# Nanobody variants against a NifU C-terminal domain protein

The target was a bacterial NIF system FeS cluster assembly NifU C-terminal domain-containing protein.

Target sequence: MNNEIVQKIKDTIEKTRFILQQDGGDIEFVDYKDGIVYVKMQGACVGCSAMNVTLYDGIESILIAEVPEVIGVEPV

Starting nanobody, numbered sequentially along the chain: QLQLVESGGGLVQAGGSMRLSCAASRNIENAVMGWHRQAPGKQRELVAKILGDVPGYADSVKGRFTISRDNTKNTVYLQMNSLKVEDTAVYYCAAYWGKSRDLYWGQGTQVTVSS

This is the structural model for those sequences.
Amino acid sequence: MNNEIVQKIKDTIEKTRFILQQDGGDIEFVDYKDGIVYVKMQGACVGCSAMNVTLYDGIESILIAEVPEVIGVEPV
Amino acid sequence: QLQLVESGGGLVQAGGSMRLSCAASRNIENAVMGWHRQAPGKQRELVAKILGDVPGYADSVKGRFTISRDNTKNTVYLQMNSLKVEDTAVYYCAAYWGKSRDLYWGQGTQVTVSS
């Protein structure tokens, strides 16, 4: 695991956690492989439409923009 | 059902240039397209990505590699300049659609940079 890339990912996730926490959820970094960040979604309705919108339209977009080595985000 | 076919790899001297192509069997306009590489004994790493017309590069290749796409040909390119021996790897094209969580890989093309 590349520590420098993983640290950038963790820092970026931390900056955006407040979005999920406002809805009673949270997000935890699990792994990074082949450009995909794997995260564990906590709290609220995991996998429901609101959570999917937050993941793909918000946090995923921020990670792709902030971390060149990221192409996507997947829940575990 | 999506097929990605890489081409353009081969042997090149250090300092030289090479252009890789990735032809997709279907429309790739809305995908994050990426070039990854795997050197012997190392984990596969992303070196360049493009979403729409916005590219991103790993630090190890920034300034030397350029990713581009031609949506009319469903093709993504990687222009590699100032090649180093450490760029030797199998290069893979990848396509990712976040909404459907689809990730597809090509079979890879070998790039060998000799000193």

All structures and binding effects described here were computed, and none was tested by experiment.

## 1. Design with L51R and G98P

The starting nanobody served as the first lead. Its Leu51 in CDR2 had no steady target contact, while the backbone of Gly98 in CDR3 hydrogen-bonded to target Tyr56. Modelled in complex with the target, the L51R/G98P variant seemed about the same as a binder, and neither change was kept. Arg51 rested against target Ile64, Pro98 only grazed target Glu60, and binder Tyr96 lost its hydrogen bond to target Glu74. Gains and losses may have cancelled.

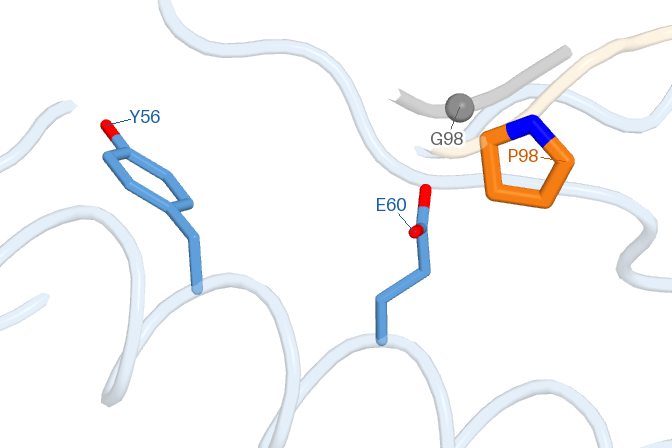
G98P near target Tyr56 and Glu60, with the old residue in gray, the new one in orange and target residues in blue. In every panel, a dashed line is a polar contact in that particular model; the text goes by what most predictions agree on, which may be fewer bonds.

## 2. Design with Y96H and R101F

In CDR3, Tyr96 lay against target Ile36, Ile71 and Gly72 and hydrogen-bonded to Glu60, Glu74 and the Val73 backbone. Binder Arg101 touched target Pro75, hydrogen-bonded to Tyr56 and formed a salt bridge with Glu74. Weaker binding was computed for Y96H/R101F, which was dropped. The variant could not be placed reliably, possibly because phenylalanine cannot pair with an acid and histidine offers less nonpolar surface.

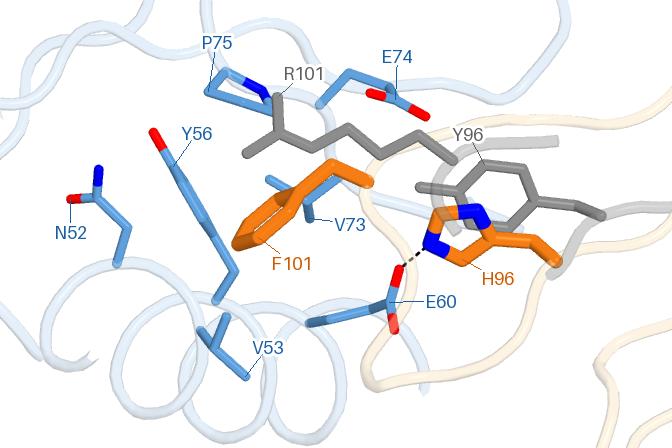
Y96H and R101F near target Tyr56, Glu60, Val73 and Glu74.

## 3. Design with Y57D and Y96E

Two binder tyrosines became acids: Tyr57 in CDR2, which brushed target Pro68, and Tyr96, which covered target Ile36 and Ile71. Set against the current lead, the variant had inferior predicted binding and was discarded. No dependable pose emerged. A carboxylate at position 96 would probably sit poorly on a nonpolar patch bordered by glutamates.

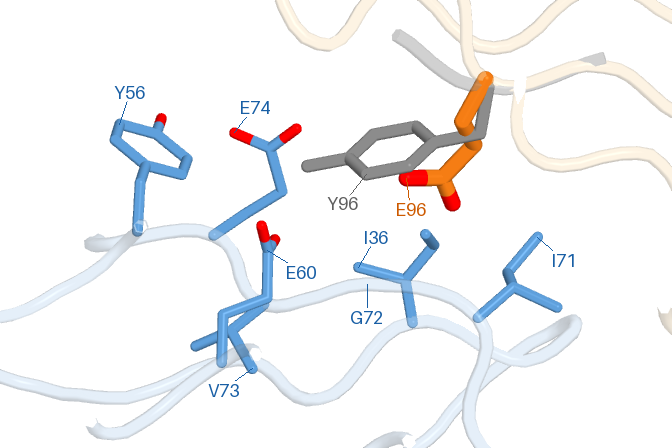
Y96E overlaid on the lead's pose, near target Ile36, Glu60, Ile71 and Glu74.

## 4. Design with Y96A and R101T

These changes shortened binder Tyr96 and Arg101, which together spanned the target from Ile71 to Pro75. Carrying both, the modelled complex appeared less stable than that of the current lead, which stayed in place. The new contacts were uncertain, but alanine and threonine were probably too short to supply the same packing, and neither carries a charge.

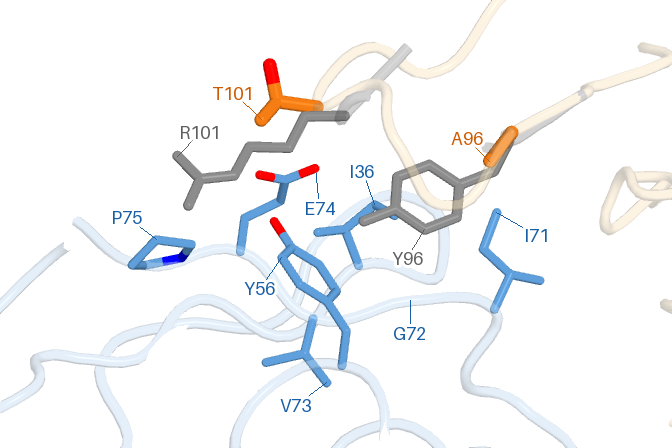
Y96A and R101T overlaid on the lead's pose, near target Tyr56, Ile71 and Glu74.

## 5. Design with V32M and R101W

Val32 in CDR1 leaned on target Ile71, and binder Arg101 paired with target Glu74. Modelled with the target, the V32M/R101W variant was seemingly a weaker binder and was set aside. Its orientation was unresolved. Tryptophan cannot make the salt bridge, and the longer methionine may have crowded target Ile71.

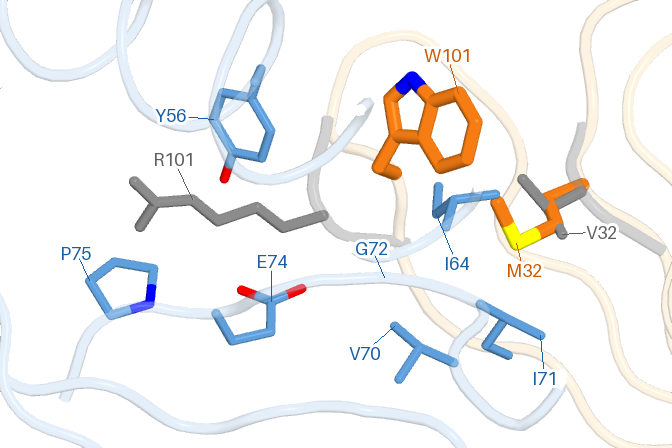
V32M and R101W overlaid on the lead's pose, near target Tyr56, Ile71 and Glu74.

## 6. Design with K49N and R101Y

Lys49 in CDR2 hydrogen-bonded to the backbone of target Ile64, Val67, Pro68 and Val70 and lay along Pro68 and Ile71. Binder Arg101 engaged target Tyr56 and Glu74. The computed result for K49N/R101Y was weaker binding, so the lead stood. No trustworthy pose was obtained. Lysine's charged tip suits the carbonyls exposed where a helix turns into a loop, and the shorter, neutral asparagine probably could not serve them.

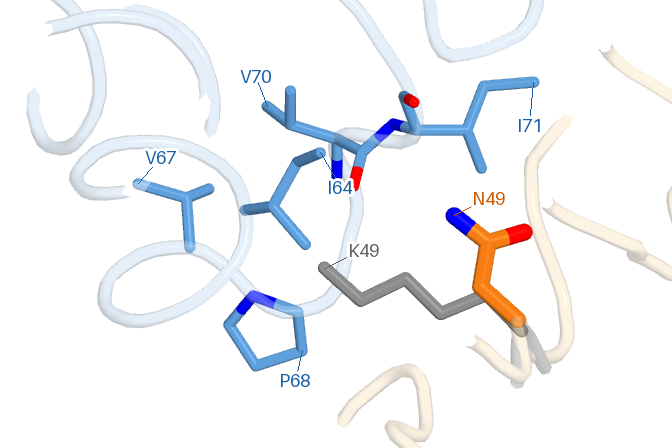
K49N overlaid on the lead's pose, near target Ile64, Val67, Pro68 and Val70.

## 7. Design with Y96L and R101Y

Binder Tyr96 covered target Ile71, and both it and Arg101 made polar contacts with target Glu74. Compared with the current lead, Y96L/R101Y was predicted to be inferior, and the pair was not adopted. Its placement was uncertain. Neither new side chain could form a salt bridge with target Glu74, though the effects of the two changes could not be separated.

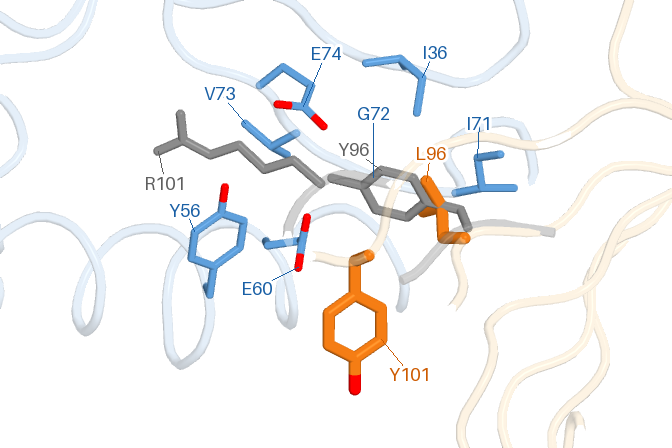
Y96L and R101Y overlaid on the lead's pose, near target Tyr56, Glu60, Ile71 and Glu74.

## 8. Design with N30D and Y57V

Asn30 in CDR1 had no lasting target contact, and binder Tyr57 only skimmed target Pro68. With N30D and Y57V, the modelled complex appeared more stable, and this design became the current lead.

Asp30 still made no steady contact, and Val57 still only skimmed target Pro68. Nearby, binder Ala58 now packed against target Glu69, while binder Asp59 gained a salt bridge to target Lys8 and a backbone hydrogen bond to Glu69. Binder Lys49 and Tyr96 lost their bonds to the backbone of target Pro68 and Val73, respectively, and Arg101 lost its packing against target Tyr56. A smaller residue at 57 may have let the adjoining stretch settle closer, although neither change was tested alone.

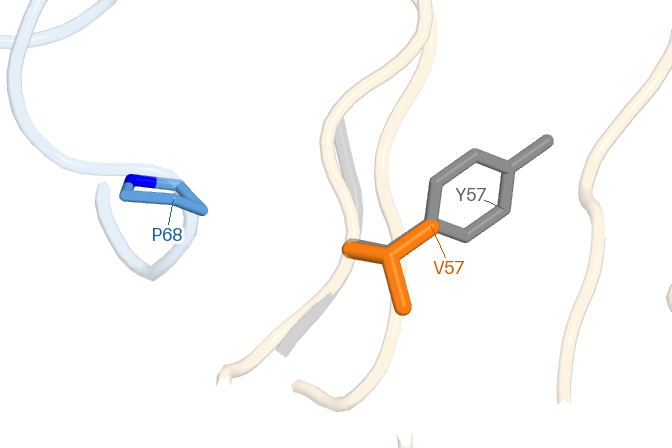
Y57V beside target Pro68.

## 9. Design with K49M and Y96Q

Binder Lys49 bonded to the backbone of target Ile64, Val67 and Val70, while Tyr96 covered target Ile36, Ile71 and Gly72 and bonded to Glu74. In the modelled complex, K49M/Y96Q seemed a far weaker binder, and it was dropped. No reliable arrangement was found. Methionine approaches lysine's length but lacks its amine, suggesting that reach alone was insufficient, and glutamine may also have been too polar for its patch.

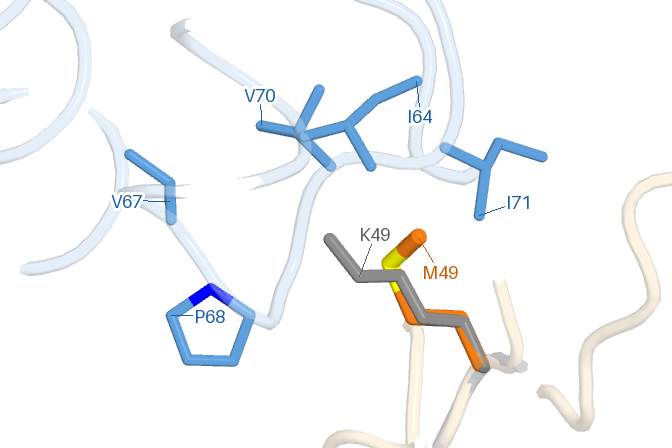
K49M overlaid on the lead's pose, near target Ile64, Val67, Val70 and Ile71.

## 10. Design with K49Y, G56E and Y96R

Binder Lys49 held the target's loop backbone, Gly56 in CDR2 grazed target Pro68, and Tyr96 lay over target Ile71. Much weaker binding was computed for the triple change, leaving the lead unchanged. The contacts could not be established. Tyrosine probably could not satisfy several carbonyls at once, and arginine would have brought charge to a nonpolar surface.

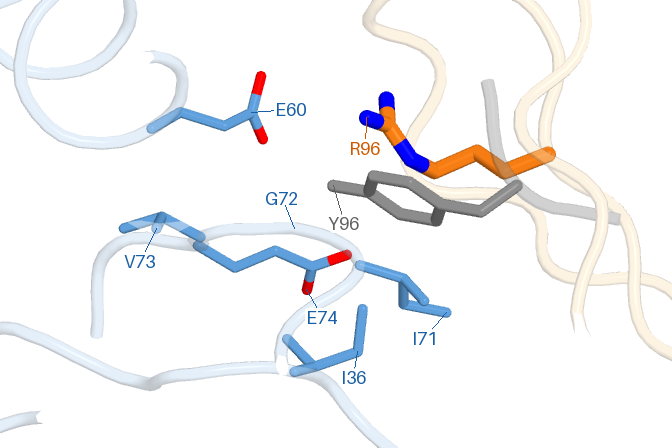
Y96R overlaid on the lead's pose, near target Ile36, Glu60, Ile71 and Glu74.

## 11. Design with Y96L and W97F

Binder Tyr96 touched target Ile36, Ile71 and Gly72 and bonded to Glu74, whereas its CDR3 neighbour Trp97 had no steady contact. Set against the current lead, Y96L/W97F had far superior predicted binding, and both changes were carried forward.

Leu96 packed against target Ile71 alone. Binder Arg101 exchanged its packing against target Glu74 for a salt bridge and again lay against Tyr56. Leucine may have preserved the nonpolar contact while making room for arginine. That would fit design 7, where Y96L came without Arg101, though W97F or the changes from design 8 could also account for the difference.

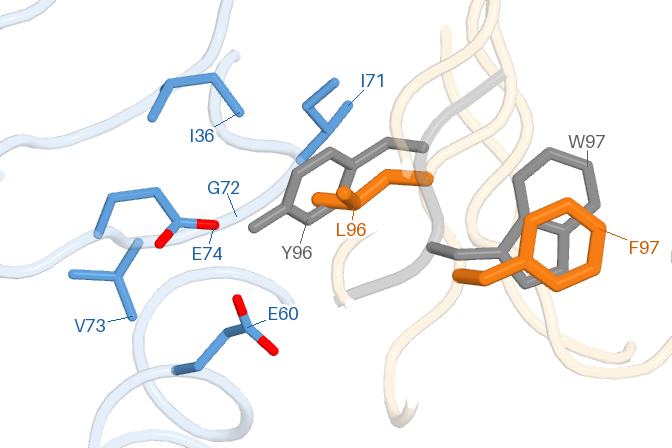
Y96L and W97F, with target Ile36, Glu60, Ile71 and Glu74.

## 12. Design with K49M, A58I and R101N

Binder Lys49 bonded to the target's loop backbone, and Ala58 in CDR2 touched target Glu69. Arg101 now formed salt bridges with target Glu60 and Glu74, lay against Tyr56 and bonded to the Val73 backbone. Carrying the three changes, the predicted complex appeared far less stable, and none was kept. The pose was unresolved, plausibly because two positive anchors had been removed opposite an acidic surface.

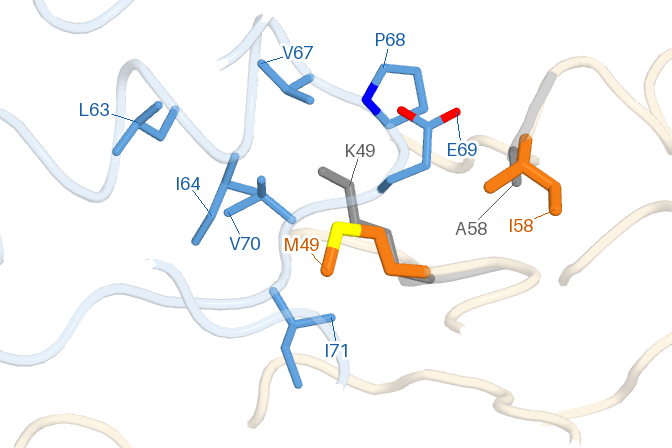
K49M and A58I overlaid on the lead's pose, near target Ile64, Pro68, Glu69 and Val70.

## 13. Design with V57Y and R101N

Binder Val57, which brushed target Pro68, reverted to tyrosine, and Arg101, which bridged target Glu60 and Glu74, became asparagine. Modelled with the target, the variant was seemingly a much weaker binder and was discarded. It had no dependable placement even with Lys49 intact. The lost charge and the restored bulk at 57 may both have contributed.

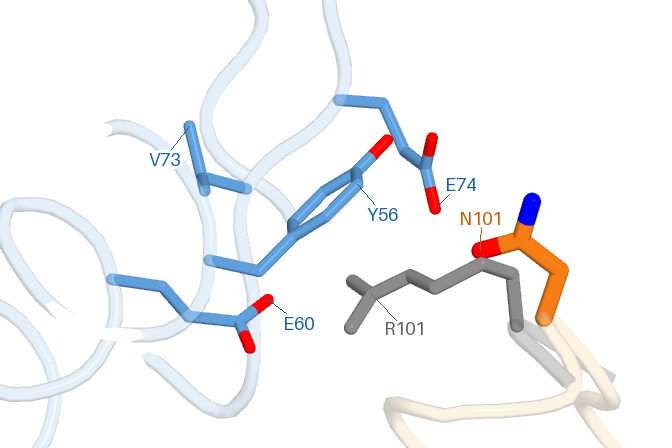
R101N overlaid on the lead's pose, near target Tyr56, Glu60, Val73 and Glu74.

## 14. Design with M33V, L51S and V57I

Met33 in CDR1 had no steady contact, while binder Leu51 and Val57 lightly touched target Ile64 and Pro68, respectively. Tighter binding was computed for M33V/L51S/V57I, which became the current lead. The new residues were as peripheral as the old ones, and the only added interaction put binder Asp59 near the like charge of target Glu4. The contacts did not explain the gain.

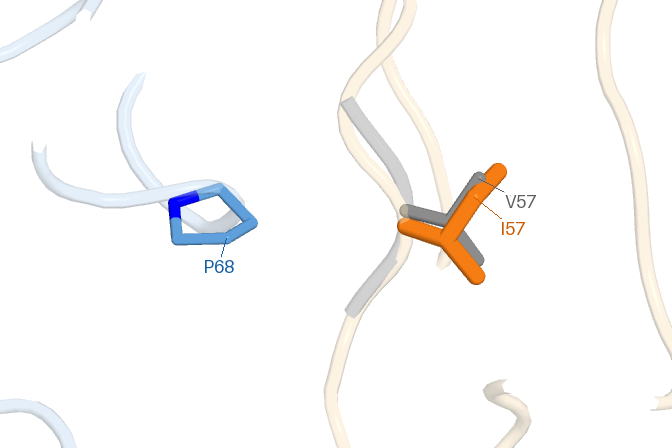
V57I beside target Pro68.

## 15. Design with S51R, L96G and R101K

Binder Ser51 grazed target Ile64, Leu96 rested on target Ile71, and Arg101 bridged target Glu60 and Glu74. Against the current lead, the variant's predicted binding was far inferior, and it was dropped. Its contacts were uncertain. Glycine removed the packing side chain, and lysine probably could not reproduce the spread of bonds from arginine's broad guanidinium group.

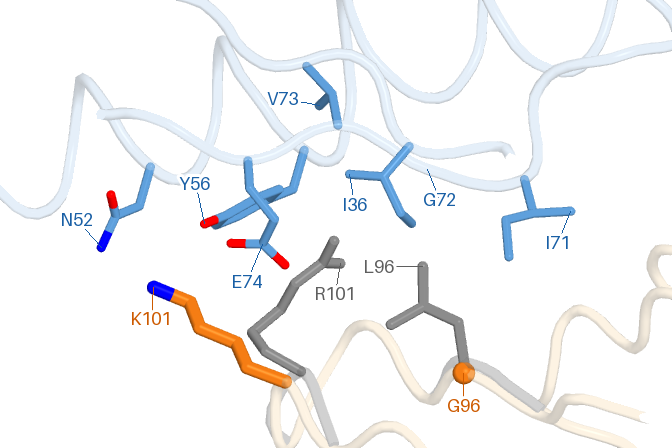
L96G and R101K overlaid on the lead's pose, near target Tyr56, Ile71 and Glu74.

## 16. Design with V32A, I57L and A58Y

Binder Val32 touched target Ile71, Ile57 skimmed target Pro68, and Ala58 sat against target Glu69. With all three changed, the modelled complex appeared much less stable, so the lead was retained. No convincing pose emerged. Alanine may have left a gap at position 32, while tyrosine may have been too bulky at 58.

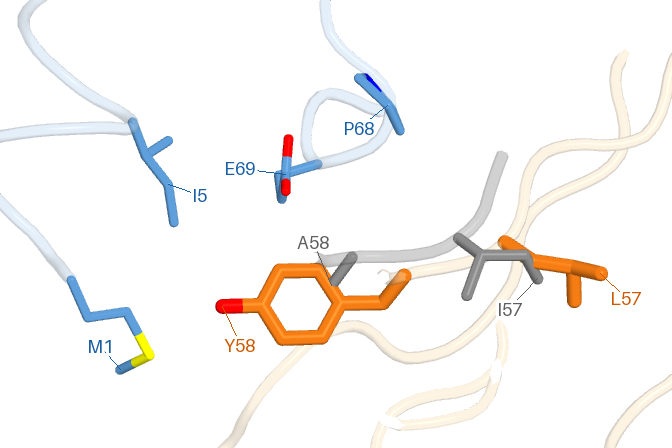
A58Y and I57L, with target Met1, Ile5, Pro68 and Glu69.

## 17. Design with G56F and R101K

Binder Gly56 just reached target Pro68, while Arg101 engaged target Tyr56, Glu60, Val73 and Glu74. Modelled in complex, G56F/R101K seemed a far weaker binder and was not kept. Its placement was unreliable. As in design 15, charge alone may have been insufficient at 101, although replacing a flexible glycine with phenylalanine could also have distorted CDR2.

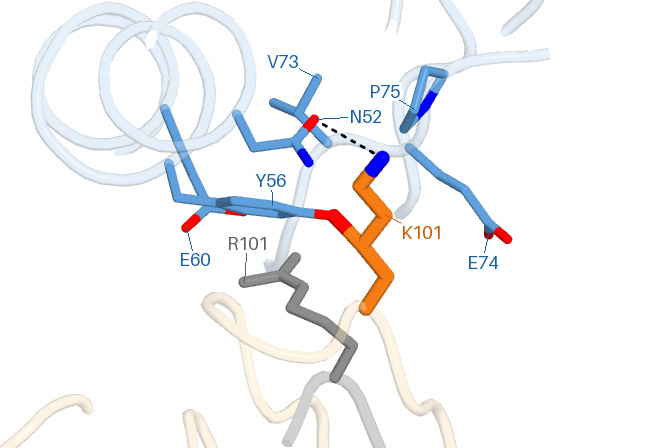
R101K near target Tyr56, Glu60, Val73 and Glu74.

## 18. Design with L96S and L103I

In CDR3, Leu96 packed against target Ile71, which binder Leu103 only brushed. Far weaker binding was computed for L96S/L103I, and the lead stood. The new contacts could not be assigned. A small, polar serine probably left target Ile71 poorly covered, though a cost from L103I could not be excluded.

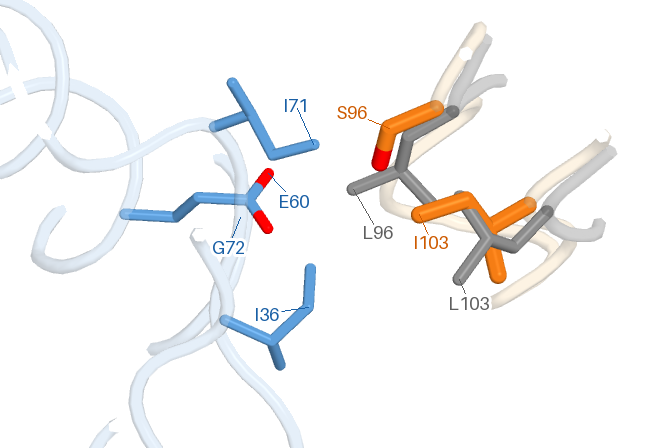
L96S and L103I near target Ile36, Glu60, Ile71 and Gly72.

## Final design and what the target favors

Design 14 ranked best overall, with far stronger predicted binding than the start. It carried N30D, M33V, L51S, Y57I, Y96L and W97F.

Final sequence: QLQLVESGGGLVQAGGSMRLSCAASRNIEDAVVGWHRQAPGKQRELVAKISGDVPGIADSVKGRFTISRDNTKNTVYLQMNSLKVEDTAVYYCAALFGKSRDLYWGQGTQVTVSS

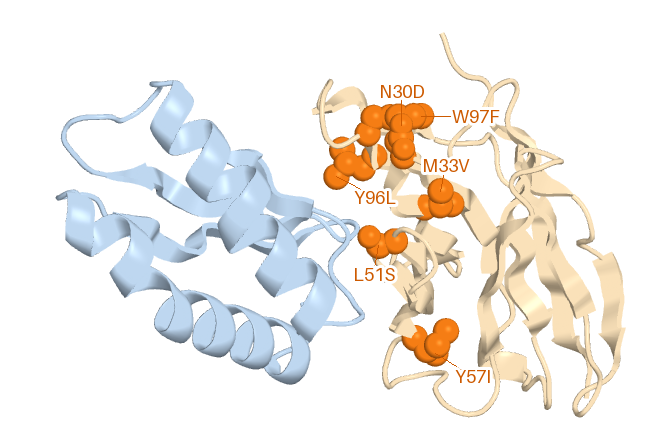
The whole final complex, with the target in pale blue, the binder in pale orange and side chains that differ from the start as orange spheres.

The predictions favored two positive anchors flanking a nonpolar centre. Binder Lys49 bonded to the backbone of target Ile64, Val67 and Val70, while binder Arg101 bridged target Glu60 and Glu74 and lay against Tyr56. Binder Val32, Leu46 and Leu96 surrounded target Ile71, with leucine at 96 faring best alongside Phe97 and Arg101.

At the edges, the better-ranked designs had valine or isoleucine at binder position 57, a small Ala58 against target Glu69, and Asp59 paired with target Lys8. The binder's framework residues His36, Arg44 and Trp105 held target Asp34 and were never varied.

The predictions disfavored every design that replaced binder Lys49 or Arg101, even with lysine at 101, as well as those with a tiny, polar or charged residue at 96, a larger one at 58, or a different size at 32. Because changes always came in groups, these preferences remain inferences about the individual positions.